Problems and solutions: an antibody Fv against an archaeal J domain-containing protein

The target is a J domain-containing protein from the TACK group, and the chain shown may be only one domain of it. The binder is an antibody Fv with a heavy and a light chain, each numbered sequentially along the sequence shown.

Target: MVVHMSIKPIVTREDSLKERALQILNLRYLIEQDIKAAYRRRILEYHPDKHPEDEGNPNKLEEYKNKMMAINEAHELLLDLLQNIKIDRSKYSLLENTGMVQSLLPQNVKPAPLEKTEMELWKERYRDMI

Starting binder, the first baseline: VH: EVQLVESGGGLVQPGGSLRLSCAASGFDIKYYSMHWVRQAPGKGLEWVGWIKPKTGSTDYADSVKGRFTISADTSKNTAYLQMNSLRAEDTAVYYCARYYGPIDYWGQGTLVTVSS VL: DIQMTQSPSSLSASVGDRVTITCRASQDVRLKLAWYQQKPGKAPKLLIYSADILRSGVPSRFSGSGSGTDFTLTISSLQPEDFATYYCQQYRNNPLTFGQGTKVEIK

Predicted complex (target, then binder):
Amino acid sequence: MVVHMSIKPIVTREDSLKERALQILNLRYLIEQDIKAAYRRRILEYHPDKHPEDEGNPNKLEEYKNKMMAINEAHELLLDLLQNIKIDRSKYSLLENTGMVQSLLPQNVKPAPLEKTEMELWKERYRDMI
Amino acid sequence: EVQLVESGGGLVQPGGSLRLSCAASGFDIKYYSMHWVRQAPGKGLEWVGWIKPKTGSTDYADSVKGRFTISADTSKNTAYLQMNSLRAEDTAVYYCARYYGPIDYWGQGTLVTVSS
Amino acid sequence: DIQMTQSPSSLSASVGDRVTITCRASQDVRLKLAWYQQKPGKAPKLLIYSADILRSGVPSRFSGSGSGTDFTLTISSLQPEDFATYYCQQYRNNPLTFGQGTKVEIK
């Protein structure tokens, strides 16, 4: 039996945060006008101006606030990348929160995994060969 | 309905103190930032500062730092602006405002006049 | 601090005119730009947030555009109730800062 070792580029934490930001904004590429349009669209989903029915529901308002903060982190990250600004990971803690990111995605879309070691990638590949 | 009602404005001498109140109704201030903005007669709008009532975090414009203090009492759904060492240039209508990126509701304002 | 500069400081216009007001930020404010309307003796009212999102209940003759440092408020067909002073505000960084205002007067 020949075991195939796949060599893939190392996925950095920054690469994973970029992909999560793209997922949150439903984008495939770093195109400035698309990032701006997507940010505006996602803000409308959670801004209390567009949700008067939830004004008396503190749990909903807190949920929406946290989602808007994550959308803002996604927007700032992608614009920093377009401007070649070095990513300060401490500014993007909500993008590292897998549950938060999942809450902003369609249920059939999984958040980009955070960085994996080569051993972890190897284990995943061989899991399917049994 | 969202309402913000300021009170406590009036005439005060330079060097004096005054405390403004902002009573909120129709929402819980705990889940927002509460801002103070002032407008001198015939002039534009100037941001004074904010509080996040849930955490007690505050920030201030340089023109008022060290003289003004913003506080909140979430049990009374009320924000406060304590103004000390008042100067003539502090004469303005003071607005309380709710912030949810950006300010979306304003009170009617209360006039503070600092005059000898 | 981010300085906001509005142009013009005032203008005279007639009912039905198209009015354009500009706002320039001294630094990149992304999309964190709001427009307010203020009538004499009244508090400001939010018209537009995130540069071009119209607040619920604001008439569709109002529109915003721009990003970064250059922003525009447009009133497509001026109505009698639109004579007021208009302010832009950035809310990306503390201190939050306003433009000096643009007074729209009846001609």

Every structure and binding effect below is computed, not measured, so experiments could disagree.

Step 1. Problem: Two light-chain substitutions arrive together: isoleucine 53 to methionine in CDR-L2 and arginine 92 to glycine in CDR-L3. Would you expect the pair to help this binder engage the target?

Solution: No, the pair is predicted to hinder engagement, and by a large margin, so the baseline stays. Light Ile53 packs against the target's Arg40 and Leu44, while light Arg92 forms a salt bridge with the target's Glu76. The model places neither new residue reliably. Glycine has no charge to offer Glu76, which probably matters, but the two effects cannot be separated.

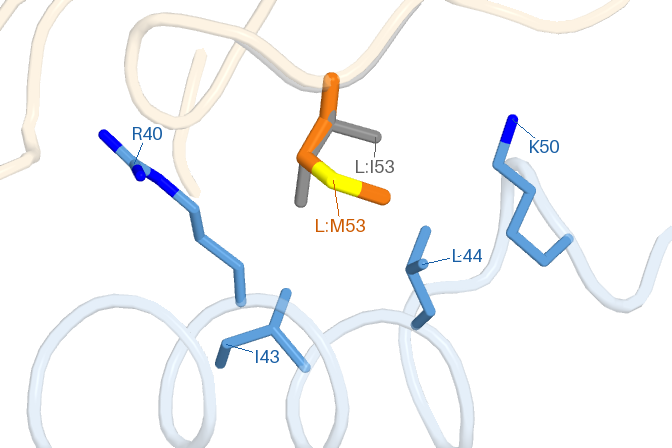
Light isoleucine 53 (gray) to methionine (orange), laid onto the earlier design's pose, with the target's Arg40, Ile43, Leu44 and Lys50 in blue. Here and below, any dashes link polar atoms that lie close in one sampled model; only those that persist from model to model count as bonds in the text.

Step 2. Problem: In CDR-L1, does light aspartate 28 to glycine help or hurt?

Solution: It hurts, according to the prediction; the variant ranks plainly worse and is dropped. In the baseline, light Asp28 hydrogen-bonds to the target's Gln83. Glycine has no side chain to make that bond, which is the likely reason, though the variant's own interface is not predicted with confidence.

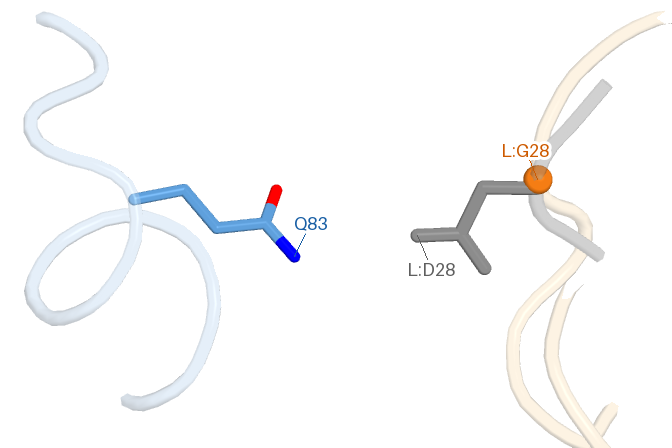
Light aspartate 28 to glycine, beside the target's Gln83.

Step 3. Problem: Light Ile53 returns, alone this time. I would appreciate it if you could let me know whether the isoleucine 53 to glutamine substitution tends to improve or spoil binding to the target.

Solution: It is predicted to spoil it badly, and the baseline keeps its isoleucine. That side chain rests on the target's Arg40 and Leu44. Glutamine is of moderate size but polar, so it is probably a poorer partner for Leu44. No dependable contacts are available for the variant.

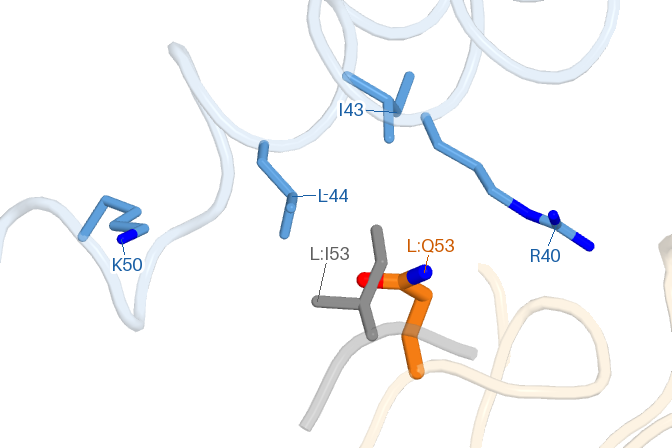
Light isoleucine 53 to glutamine, with the target's Arg40, Ile43, Leu44 and Lys50.

Step 4. Problem: Two light-chain neighbors change together: tyrosine 49 to phenylalanine, in the framework, and serine 50 to glycine, in CDR-L2. How's binding affected?

Solution: Negatively, and strongly, in the model; neither substitution is kept. Light Tyr49 packs on the target's His47 and Asp49 and also hydrogen-bonds to Asp49. Light Ser50 only grazes the target's Tyr39 and Ile43. Phenylalanine stays aromatic but lacks the hydroxyl, so a lost hydrogen bond may contribute. The share due to glycine is unknown.

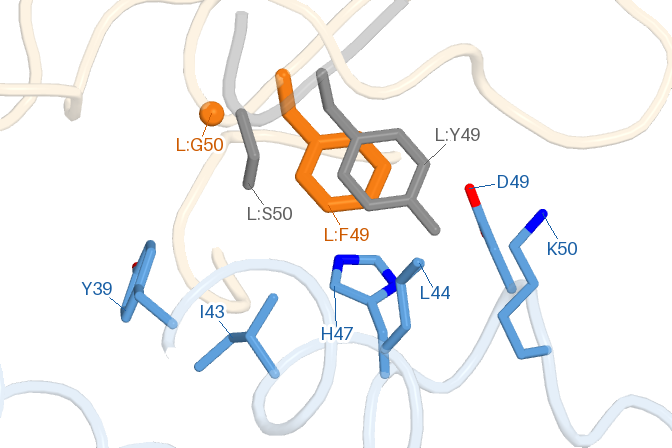
Light tyrosine 49 to phenylalanine and serine 50 to glycine, with the target's Tyr39, Ile43, Leu44, His47, Asp49 and Lys50.

Step 5. Problem: One substitution falls in each chain: heavy tyrosine 100 to lysine in CDR-H3, and light arginine 30 to valine in CDR-L1. Is this a gain-of-affinity pair?

Solution: No, affinity is predicted to fall sharply, and the baseline stands. Heavy Tyr100 packs on the target's Pro48, Lys65 and Met68, and its side chain hydrogen-bonds to the backbone of Leu61 and Lys65. Light Arg30 forms salt bridges with the target's Glu76 and Asp80, packs on Leu79 and hydrogen-bonds to Gln83. Valine cannot replace that charge, and lysine brings a positive charge near Lys65. Either could be responsible.

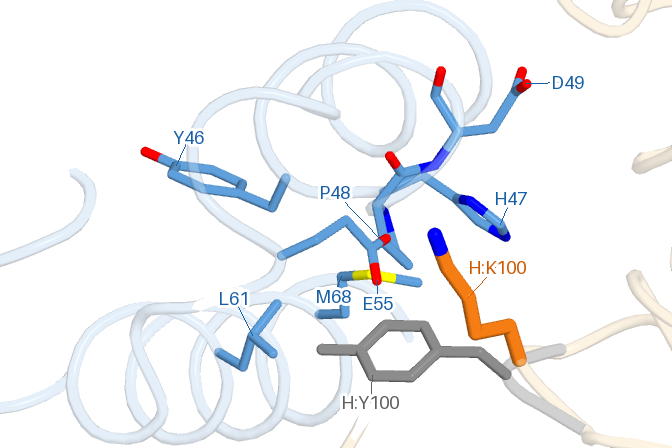
Heavy tyrosine 100 to lysine, laid onto the earlier design's pose, with the target's Tyr46, His47, Pro48, Asp49, Glu55, Leu61 and Met68.

Step 6. Problem: Heavy tyrosine 31 to methionine, in CDR-H1, is paired with light aspartate 52 to leucine, in CDR-L2. Would you expect them to help this binder engage the target?

Solution: No, they are predicted to hinder engagement severely, and both are discarded. Heavy Tyr31 packs on the target's Pro58; light Asp52 forms a salt bridge with the target's Arg40. Leucine carries no charge to pair with Arg40, a plausible cause. Methionine's own effect stays hidden.

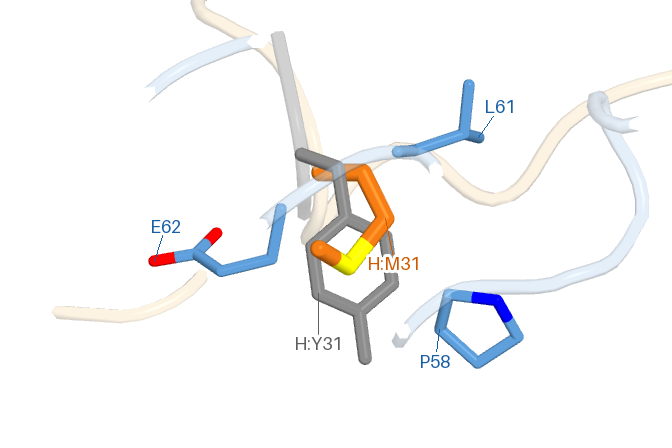
Heavy tyrosine 31 to methionine, with the target's Pro58, Leu61 and Glu62.

Step 7. Problem: At the edge of CDR-L2, does light arginine 55 to tyrosine help or hurt?

Solution: It hurts, in the model's view: plainly worse, so arginine remains. Yet light Arg55 makes only slight contact with the target's Asp49 and Lys50, so the contacts explain little. Losing a positive charge near Asp49 is one possibility.

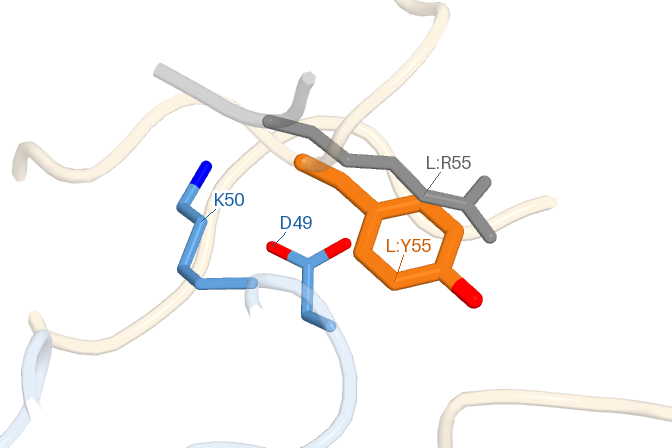
Light arginine 55 to tyrosine, with the target's Asp49 and Lys50.

Step 8. Problem: Two heavy-chain substitutions come together: tyrosine 31 to phenylalanine in CDR-H1 and tyrosine 100 to lysine in CDR-H3. I would appreciate it if you could let me know whether they tend to improve or spoil binding to the target.

Solution: They are predicted to spoil it, again by a large margin, and the baseline is unchanged. Phenylalanine keeps the ring that could pack on the target's Pro58. Lysine gives up the aromatic ring that packs on Pro48, Lys65 and Met68. That makes lysine the likelier culprit, especially as it also featured in the failed pair of step 5, but it has never been tested alone.

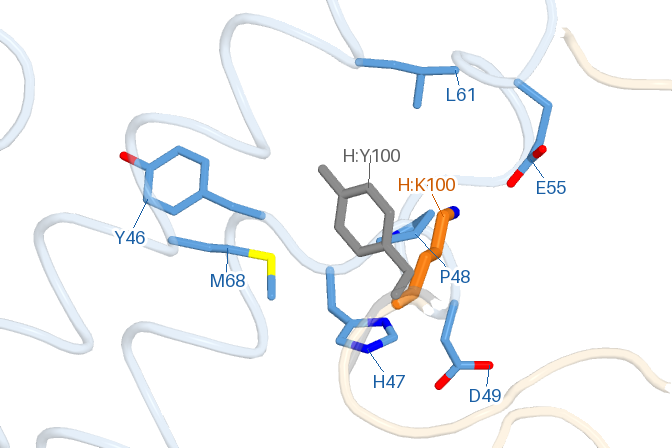
Heavy tyrosine 100 to lysine, laid onto the earlier design's pose, with the target's Tyr46, His47, Pro48, Asp49, Glu55, Leu61 and Met68.

Step 9. Problem: Light Arg55 is tried again. How's binding affected by arginine 55 to leucine?

Solution: Negatively, by prediction, and the drop is large; arginine stays. As before, its faint contact with the target's Asp49 and Lys50 does not account for such an effect. Leucine, like tyrosine, removes the positive charge, so the charge may matter more than the contacts suggest.

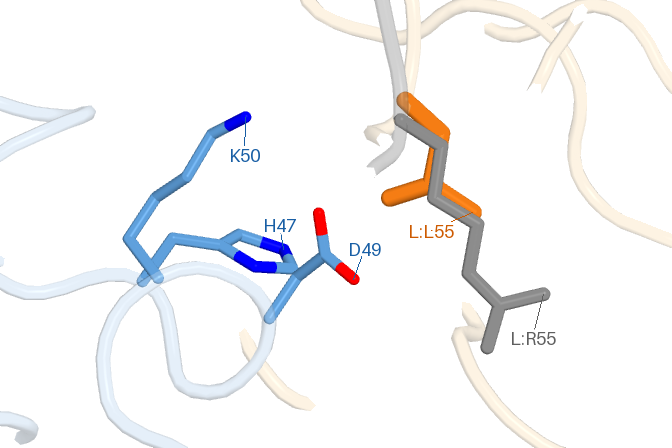
Light arginine 55 to leucine, with the target's His47, Asp49 and Lys50.

Step 10. Problem: In CDR-H3, is heavy arginine 98 to aspartate a gain-of-affinity substitution?

Solution: No, it is predicted to reduce affinity greatly, and it goes no further. Heavy Arg98 forms a salt bridge with the target's Glu55. Aspartate reverses the charge, so attraction probably gives way to repulsion.

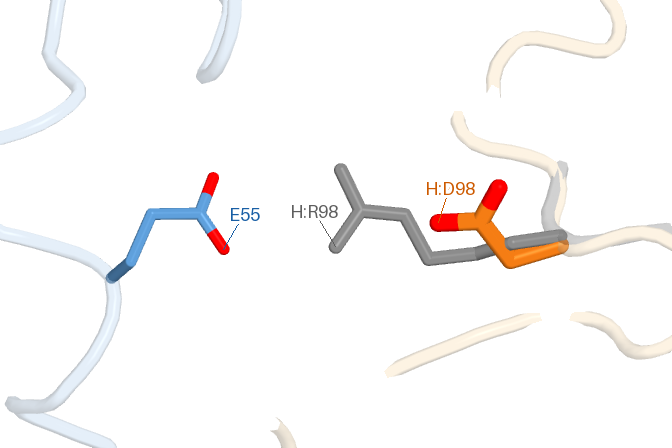
Heavy arginine 98 to aspartate, laid onto the earlier design's pose, beside the target's Glu55.

Step 11. Problem: Would you expect heavy tyrosine 31 to glutamate, a lone substitution in CDR-H1, to help this binder engage the target?

Solution: No, it is predicted to hinder engagement, plainly though not drastically, and tyrosine is retained. Here the baseline side chain packs on the target's Pro58. A charged glutamate is probably a poor match for that non-polar surface.

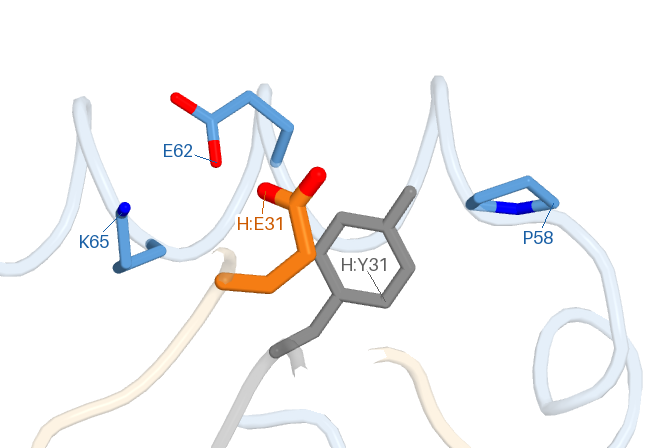
Heavy tyrosine 31 to glutamate, with the target's Pro58, Glu62 and Lys65.

Step 12. Problem: In CDR-L1, does light leucine 31 to asparagine help or hurt?

Solution: It hurts, the prediction says: the variant is plainly worse and the baseline holds. Light Leu31 packs among the target's Lys36, Tyr39 and His75. Asparagine is polar and likely gives up some of that non-polar packing.

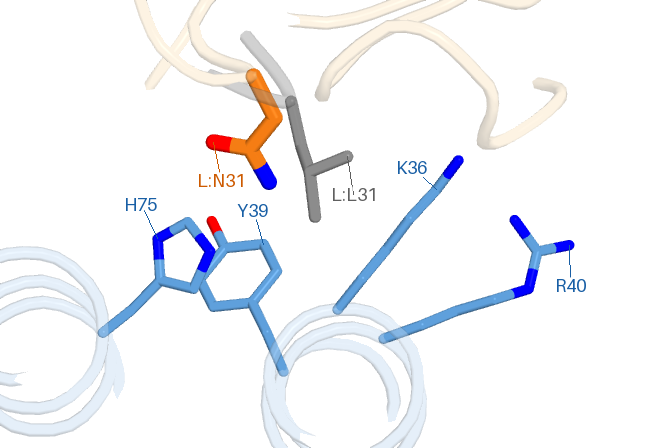
Light leucine 31 to asparagine, with the target's Lys36, Tyr39, Arg40 and His75.

Step 13. Problem: I would appreciate it if you could let me know whether the heavy glycine 101 to phenylalanine substitution, in CDR-H3, tends to improve or spoil binding to the target.

Solution: It is predicted to improve it, by a large margin, and Phe101 joins the baseline. Heavy Gly101 offers only a backbone hydrogen bond to the target's His47. Phenylalanine keeps that bond and adds packing on the target's Lys65, Met68 and Met69, so the new non-polar bulk probably drives the gain. Nearby, heavy Tyr31 now also reaches Glu62, while heavy Tyr32 loses its packing on Leu61.

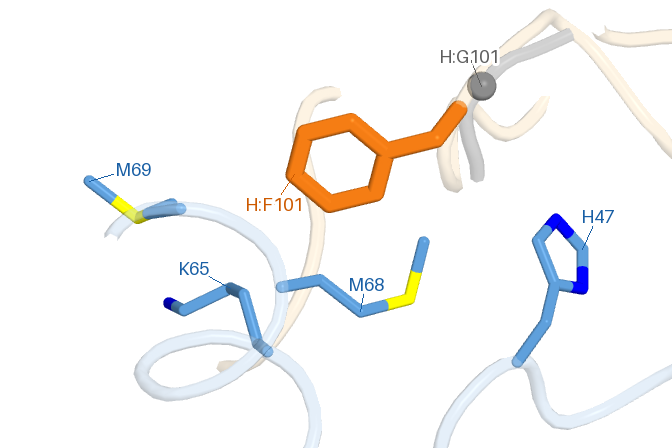
Heavy glycine 101 to phenylalanine, with the target's His47, Lys65, Met68 and Met69.

Step 14. Problem: With Phe101 in place, heavy tyrosine 100 to threonine in CDR-H3 is combined with light lysine 32 to arginine in CDR-L1. How's binding affected?

Solution: Positively, in the model, by a plain margin; both substitutions enter the baseline. Heavy Thr100 keeps the backbone hydrogen bond to the target's His47 but loses tyrosine's packing on Pro48 and Lys65 and its side-chain hydrogen bonds. Light Arg32 keeps the salt bridge with the target's Glu76 and the packing on Tyr39, and adds hydrogen bonds to Tyr39 and His75. Those additions may outweigh the losses at position 100, but the pair was not split.

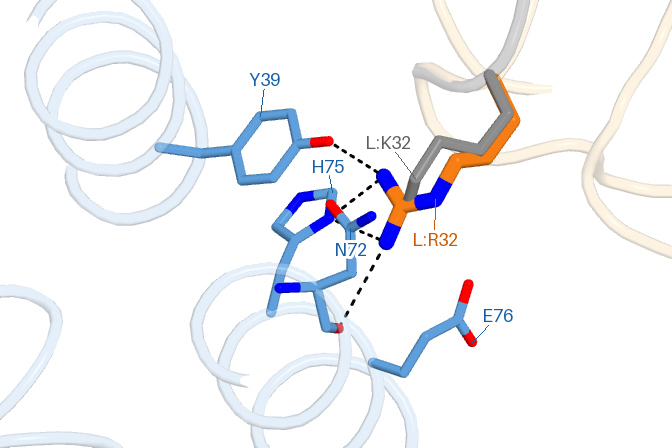
Light lysine 32 to arginine, with the target's Tyr39, Asn72, His75 and Glu76.

Step 15. Problem: Is heavy tyrosine 31 to isoleucine, in CDR-H1, a gain-of-affinity substitution?

Solution: Yes, affinity is predicted to improve plainly, and Ile31 is carried forward. Heavy Tyr31 packs on the target's Pro58 and Glu62. Isoleucine keeps Pro58, exchanges Glu62 for Leu61, and its backbone hydrogen-bonds to Lys65; heavy Tyr32 also gains packing on Lys65. A compact non-polar side chain probably suits Pro58 and Leu61 well.

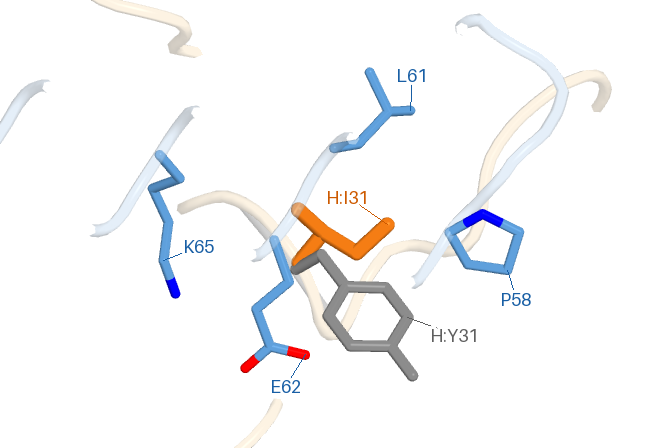
Heavy tyrosine 31 to isoleucine, with the target's Pro58, Leu61, Glu62 and Lys65.

The overall best is therefore the step 15 design, carrying heavy Ile31, Thr100 and Phe101 and light Arg32. It is predicted to bind far better than the starting binder.

Final binder: VH: EVQLVESGGGLVQPGGSLRLSCAASGFDIKIYSMHWVRQAPGKGLEWVGWIKPKTGSTDYADSVKGRFTISADTSKNTAYLQMNSLRAEDTAVYYCARYTFPIDYWGQGTLVTVSS VL: DIQMTQSPSSLSASVGDRVTITCRASQDVRLRLAWYQQKPGKAPKLLIYSADILRSGVPSRFSGSGSGTDFTLTISSLQPEDFATYYCQQYRNNPLTFGQGTKVEIK

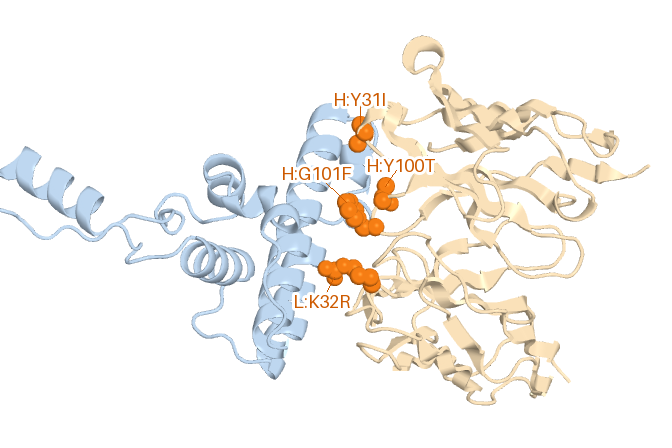
The whole final complex, with the target pale blue, the binder pale orange, and the side chains that differ from the start shown as orange spheres.

What does this target want from a binder? The predictions favor non-polar side chains where its surface is greasy: phenylalanine at heavy 101 against Met68 and Met69, isoleucine at heavy 31 against Pro58 and Leu61, leucine at light 31, and isoleucine at light 53. They disfavor glutamate at heavy 31, asparagine at light 31 and glutamine at light 53. Methionine and phenylalanine at heavy 31 failed only in company, so they remain unjudged.

Charge should be matched. Arginine at heavy 98 faces the target's Glu55, and aspartate there is strongly disfavored. Light Arg30, Arg32 and Arg92 serve the acidic patch of Glu76 and Asp80, while light Asp52 answers Lys36 and Arg40; the losses seen at 30, 52 and 92 came in pairs, so their individual weight is uncertain. Light Arg55 is worth keeping, though its contacts do not show why.

Polar contacts count too: light Asp28 holds Gln83, and light Tyr49 probably needs its hydroxyl for Asp49. At heavy 100, lysine is best avoided, having failed in both pairs that contained it, while threonine is acceptable alongside Phe101 and light Arg32.